The target is a polymer-forming cytoskeletal protein from Hydrogenophaga.

Target sequence: MPNSKTPGTTEMIKSDITSRYQSGHCLVPLGSTMNGEVLTEEPIVLILDGVFDGTISMLSGGTVIISATATVTAKSIEADDILIEGAVSGEVHARKSLVLADSSKFRGQAQYGQTVSVEPKARINGALVDTSWSN

Starting nanobody, numbered sequentially along its chain: QVQLQESGGGLVQPGGSLRLSCTASESVDMVYREGWYRQISGKERELVARIYVRRGTIDYSDSVKGRFTITRDNTKNTVYLQMNSLKRGDTAVYYCNAILVVNDRLHNIWGQGTQVTVSS

This is the structural model for those sequences.
């Protein structure tokens, strides 16, 4: 099945489809540094490739991907789904699914509401908290 | 419900070649990472080759460098593993893995595995 949602409107050149997927949601590109607060009210996918220090609040769903090249100081990062492949220090809250990949280095507290997946080489110095079980 | 469908395993003599393929069962919004892992009998599952699709970075384990090539057909949402110069030590179950997004939800998905047997 193609990645098209509407046959006529998604008959863009196929190379363009690939380009849009690969670059469309990067908040902090590789080689960039960002400090601040990000608030989103619609579900989107945010990707961090560079250095981020601050807060991400995704109010109504959404996914945050912290790639292997990223270094993140998370005052607070909250979304439905969070993938950590890079270095993260601080507080993250995946309301649904949290993935800590082999390359991840996590220090702090990570909350998850439904599932957590920790790949064998992930390095964790802190706490994983199942929010569905705590009051 | 997104699933990965693998094919291309089988029996081959040492020095031979096989090509594995892995296709997602439905349209995806984004593919973040795809790869091949293998489990040699009695051992833990290990990385063979992996593509970070957005960056274009490819990782190979040392044991397969120069012999195996991972490629991707973006138009078919299919990832391939070309395995050349196969050795008896490559005998394993090979699993496709993908980290991808469907309907703004993140999925980390594994295929069922396909057997590769290298035997004289």
């Amino acid at each position: 099945m193609p990645n098209s949602k509407t046959p006529g409107t998604t008959e863009m050149i196929k190379s363009d489809i690939t380009s849009r997927y690969q670059s469309g949601h990067c908040l902090v590109p590789l080689g960039s540094t960002m400090n601040g607060e990000v608030l989103t009210e619609e579900p989107i996918v945010l990707i961090l490739d560079g250095v981020f220090d601050g807060t991400i609040s995704m109010l109504s769903g959404g996914t945050v991907i912290i790639s292997a090249t990223a270094t993140v100081t998370a005052k607070s990062i909250e979304a439905d789904d969070i993938l950590i492949e890079g270095a993260v220090s601080g507080e993250v809250h995946a309301r649904k699914s949290l993935v800590l990949a082999d390359s991840s280095k996590f220090r702090g507290q990570a909350q998850y509401g439904q599932t957590v997946s920790v790949e064998p080489k992930a390095r964790i110095n802190g706490a994983l908290v199942d929010t569905s079980w705590s009051n | 419900q997104v699933q990965l469908q693998e094919s291309g395993g089988g029996l081959v003599q040492p020095g031979g070649s096989l090509r594995l393929s892995c296709t997602a069962s439905e349209s995806v919004d984004m593919v973040y990472r795809e790869g091949w892992y293998r489990q040699i009998s009695g051992k833990e599952r290990e990385l063979v080759a992996r593509i970070y699709v957005r960056r274009g970075t490819i990782d190979y384990s040392d044991s397969v460098k120069g012999r195996f090539t991972i490629t991707r057909d973006n138009t078919k949402n299919t990832v391939y593993l070309q395995m050349n110069s196969l050795k008896r030590g490559d005998t394993a179950v090979y699993y496709c893995n993908a980290i991808l997004v469907v309907n703004d939800r993140l999925h980390n998905i594994w295929g069922q595995g396909t057997q590769v047997t290298v035997s004289s």

Every structure and binding effect described here is predicted by computation, not measured.

Q: The starting nanobody is the first reference for comparison. What does D29Y do in its CDR1, where the aspartate has no stable contact with the target?

A: It is predicted to be neutral and is not kept. Y29 rests against target Q22, the pose shifts, and binder R50 and Y52 reach target D102 and E85, respectively. Extra contacts evidently need not make a better design.

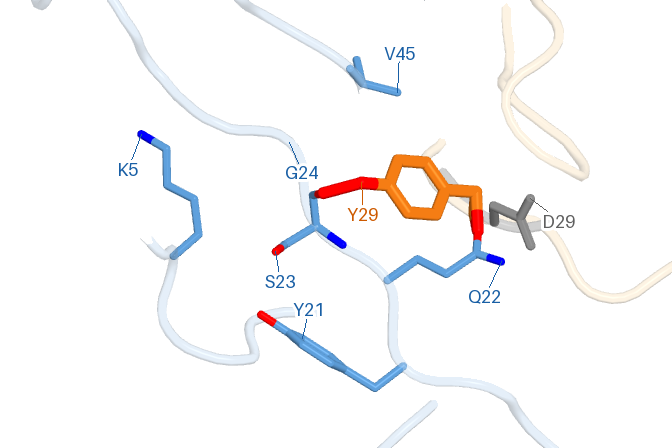
D29Y, with the old side chain in gray, the new one in orange, and target residues including Y21, Q22 and S23 in blue. Each close-up shows one of several predicted models, with close polar atoms joined by dashes; the discussion ignores those that don't recur across predictions.

Q: Binder S27, also in CDR1, has no lasting target contact either. How does S27L fare?

A: It ranks level with the reference and is set aside. A few contacts appear elsewhere, but the leucine finds no partner, which probably explains the indifference.

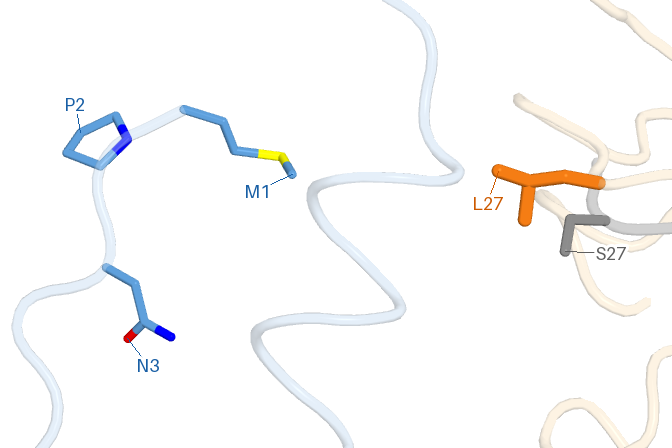
S27L, shown with target M1, P2 and N3.

Q: Binder Y32 in CDR1 lies against target I65, S67, L83 and E85, and hydrogen-bonds to E85. What follows from Y32L?

A: The change is predicted to be neutral, so tyrosine stays. Leucine retains only target I65. The pose moves, and binder R33 loses its salt bridge to target E85. New links from binder R50 to target D102 and binder N108 to target S117 may offset the losses.

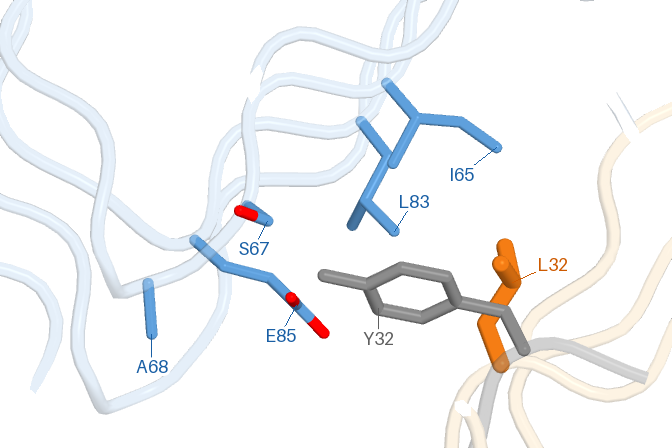
Y32L, shown with target I65, S67, L83 and E85.

Q: What about V53P in the binder's CDR2, where valine makes no consistent target contact?

A: It ranks better and becomes the reference. Proline does not engage the target either, but neighboring binder Y52 now packs against target E85 and hydrogen-bonds to it. Proline restricts the backbone, so it may hold the loop in a shape that presents Y52.

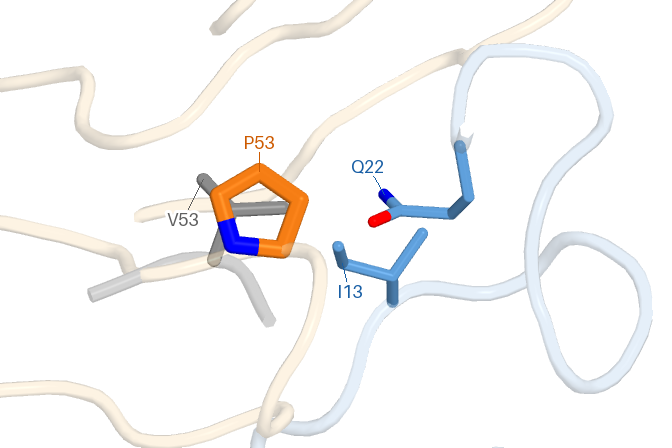
V53P, shown with target I13 and Q22.

Q: Binder L106 in CDR3 nestles among target strand residues T63, D81, L83 and V99, with a backbone hydrogen bond to D81. What does L106T do?

A: It is predicted to impair binding severely and is dropped. The variant cannot be placed reliably on the target. Threonine is shorter and more polar, and probably covers this patch poorly.

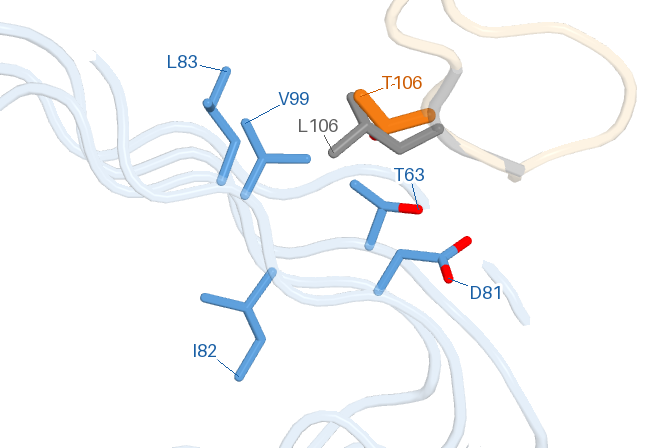
L106T laid onto the reference pose, with target T63, D81, L83 and V99.

Q: Binder M30 in CDR1 leans on target I47. How does M30L compare?

A: It ranks about the same, and methionine stays. In a shifted pose, leucine only grazes target V45, I47 and I65, suggesting that close packing by this side chain is dispensable.

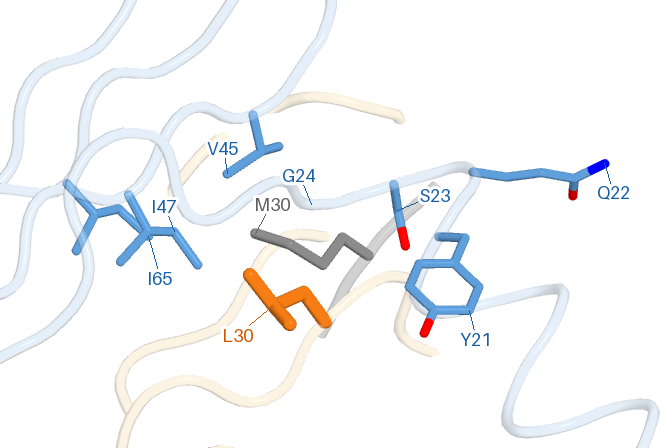
M30L, shown with target V45, I47 and I65.

Q: What happens with L106P, which replaces the binder leucine lying against target T63, D81, L83 and V99?

A: The variant ranks far worse and is discarded. No dependable pose emerges. Proline lacks both leucine's reach and a backbone NH, so it may disrupt the packing as well as the backbone pairing with target D81.

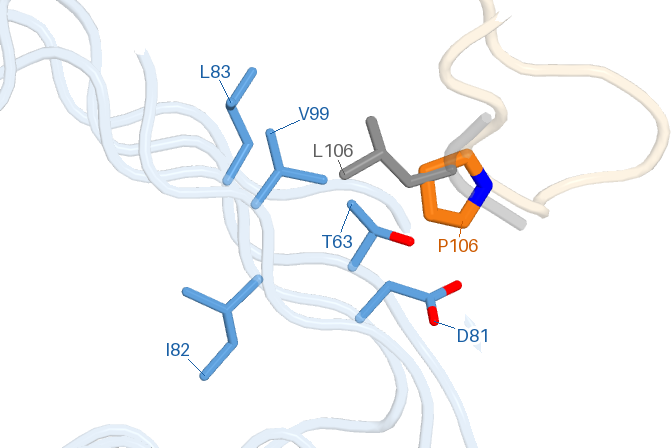
L106P laid onto the reference pose, with target T63, D81, I82 and L83.

Q: Binder Y52 in CDR2 packs against target E85 and hydrogen-bonds to it. What is the effect of Y52D?

A: It is predicted to be deleterious, so tyrosine stays. Aspartate merely brushes target I13, while the pose shifts and binder residues 56 to 58 meet target T10, E11 and I13. The likely cost is trading a partner for target E85 for a charge that repels it.

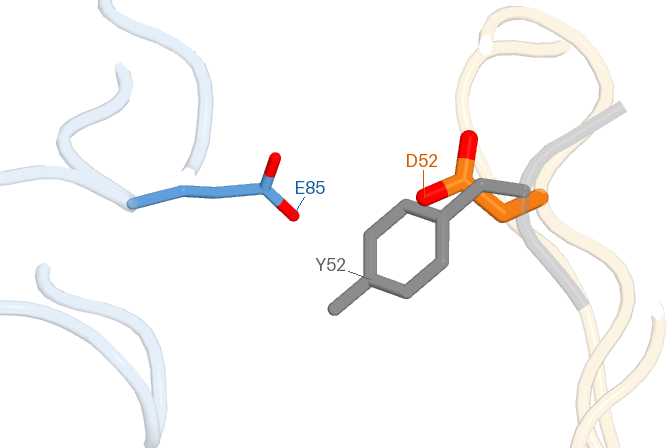
Y52D, shown with target E85.

Q: How does L106W do in place of the binder leucine that contacts target T63, D81, L83 and V99?

A: It is predicted to be strongly deleterious and is not kept. Its placement on the target is uncertain, and tryptophan may simply be too bulky. Together with threonine and proline, it suggests a site suited to leucine's size and shape.

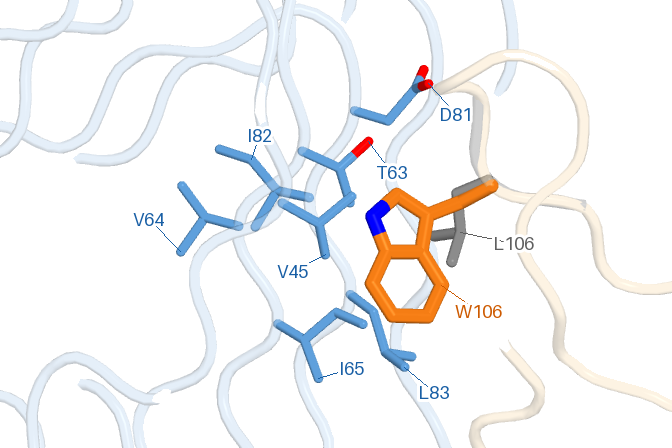
L106W laid onto the reference pose, with target T63, I65, D81 and L83.

Q: Binder R33 in CDR1 forms salt bridges with target E85 and E119. What comes of R33Y?

A: It ranks far worse, and arginine stays. Tyrosine hydrogen-bonds to target E119 but cannot form either salt bridge. This acidic pair appears to need a positive partner.

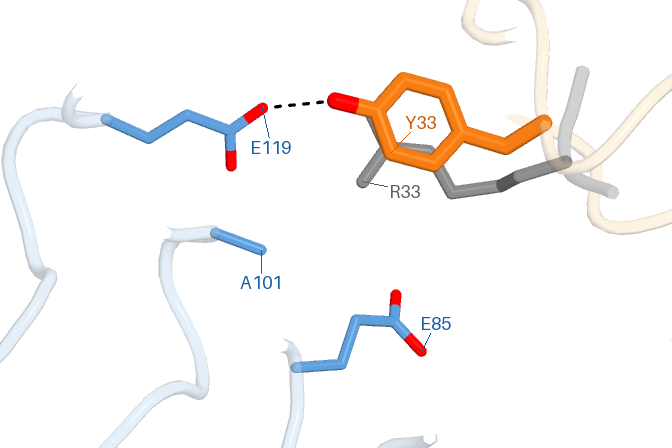
R33Y, shown with target E85, A101 and E119.

Q: Binder I58 in CDR2 has no persistent target contact. What does I58Y do?

A: It is predicted to leave binding about unchanged and is set aside. Tyrosine also finds no steady partner, so the position probably matters little in this pose.

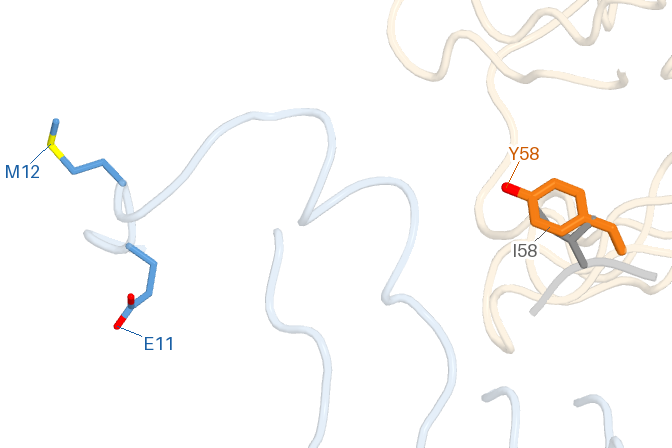
I58Y, shown with target E11 and M12.

Q: Binder Y32 touches target I65, S67 and L83 and hydrogen-bonds to E85. What if Y32F removes its hydroxyl?

A: The variant ranks worse and is dropped. The ring still meets target I65, L83 and E85, but the hydrogen bond is gone. The pose shifts, binder R33 loses its bridge to target E85, and some CDR3 packing disappears. The hydroxyl alone cannot explain this, since leucine also lacks it and is neutral in the starting design.

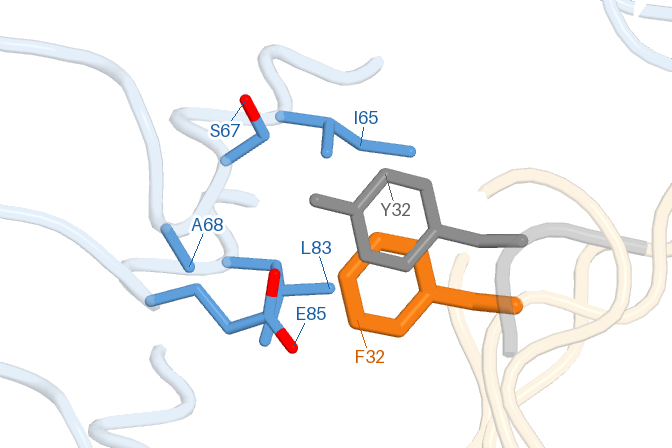
Y32F, shown with target I65, S67, L83 and E85.

Q: Binder R55 in CDR2 only skims target S67 and A68. How does R55Y fare?

A: It is predicted to improve binding and joins V53P in the reference. Tyrosine packs against target D49 and hydrogen-bonds to it, and binder N108 gains a hydrogen bond to target S117. These gains seem to outweigh the lost salt bridge between binder R54 and target D49.

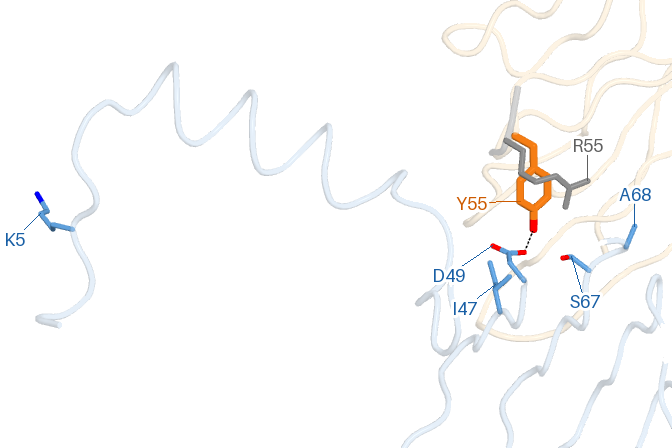
R55Y, shown with target D49, S67 and A68.

Q: In this new reference, binder M30 still rests on target I47. What does M30L do here?

A: It is again predicted to be neutral and is not adopted. Leucine lightly touches target Y21, S23, V45 and I65, while contacts elsewhere come and go. Either hydrophobic side chain seems acceptable.

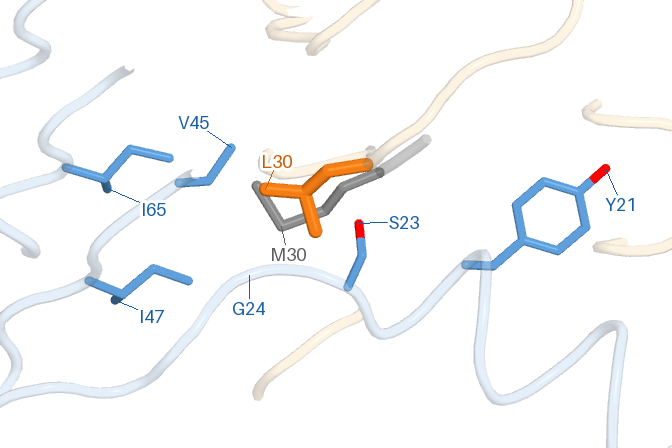
M30L, shown with target Y21, S23, V45, I47 and I65.

Q: Binder Y32 now lies against target I65, L83 and E85, keeping its hydrogen bond to E85. What about Y32R?

A: It is predicted to impair binding greatly, so tyrosine stays. Arginine keeps those packing partners, hydrogen-bonds to target S67 and forms a salt bridge with E85. However, the pose shifts, binder R33 and Y52 lose their bonds to target E85, and binder M30 leaves target I47. Arginine may compete with its neighbors for the glutamate, although the R33 bridge is also lost in the neutral Y32L.

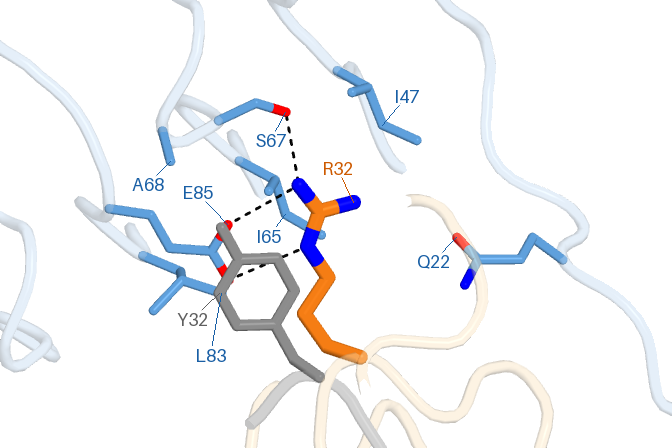
Y32R, shown with target I47, I65, S67, L83 and E85.

Q: Binder D104 in CDR3 sits against target P43 and makes a backbone hydrogen bond to target T63. What does D104P do?

A: It ranks better and is carried forward. Proline keeps the same contacts, so these do not explain the gain. It may stiffen CDR3 in a suitable shape, or removing the negative charge may help.

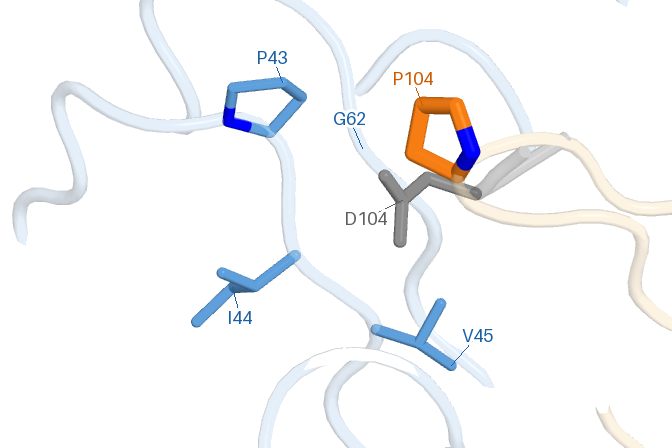
D104P, shown with target P43, I44, V45 and G62.

Q: Which design is best overall?

A: The nanobody combining V53P, R55Y and D104P, which ranks far better than the start and has a confidently predicted interface.

Its sequence: QVQLQESGGGLVQPGGSLRLSCTASESVDMVYREGWYRQISGKERELVARIYPRYGTIDYSDSVKGRFTITRDNTKNTVYLQMNSLKRGDTAVYYCNAILVVNPRLHNIWGQGTQVTVSS

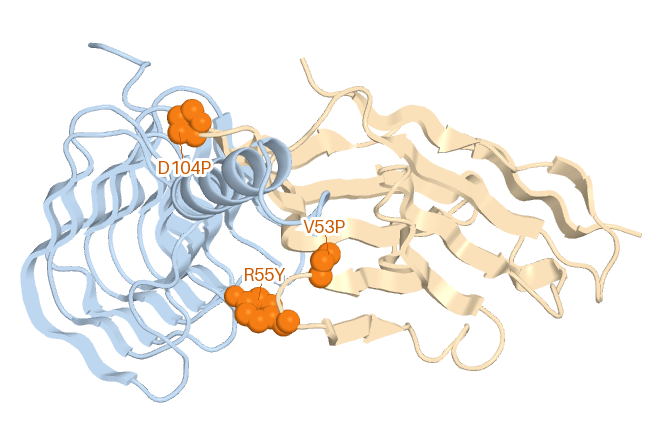
The final complex, with the target in pale blue, the binder in pale orange, and the side chains changed by V53P, R55Y and D104P as orange spheres.

Q: What does this target want from a binder?

A: The predictions favor hydrophobic cover for the target's strands, with charged and hydrogen-bonding partners for the acidic residues nearby. Binder position 106 favors leucine against target T63, D81 and L83, and position 33 favors arginine between target E85 and E119. Tyrosines suit binder positions 32 and 52, beside target E85, and position 55, beside target D49, where each can both pack and hydrogen-bond. Proline is favored at binder positions 53 and 104, plausibly because it steadies the loops.

The predictions argue against threonine, proline or tryptophan at binder position 106, tyrosine in place of the charge at 33, aspartate at 52, and phenylalanine or especially arginine at 32. The changes tried at 27, 29, 30 and 58 make little difference. A new contact, even a salt bridge, is best judged alongside the contacts it displaces.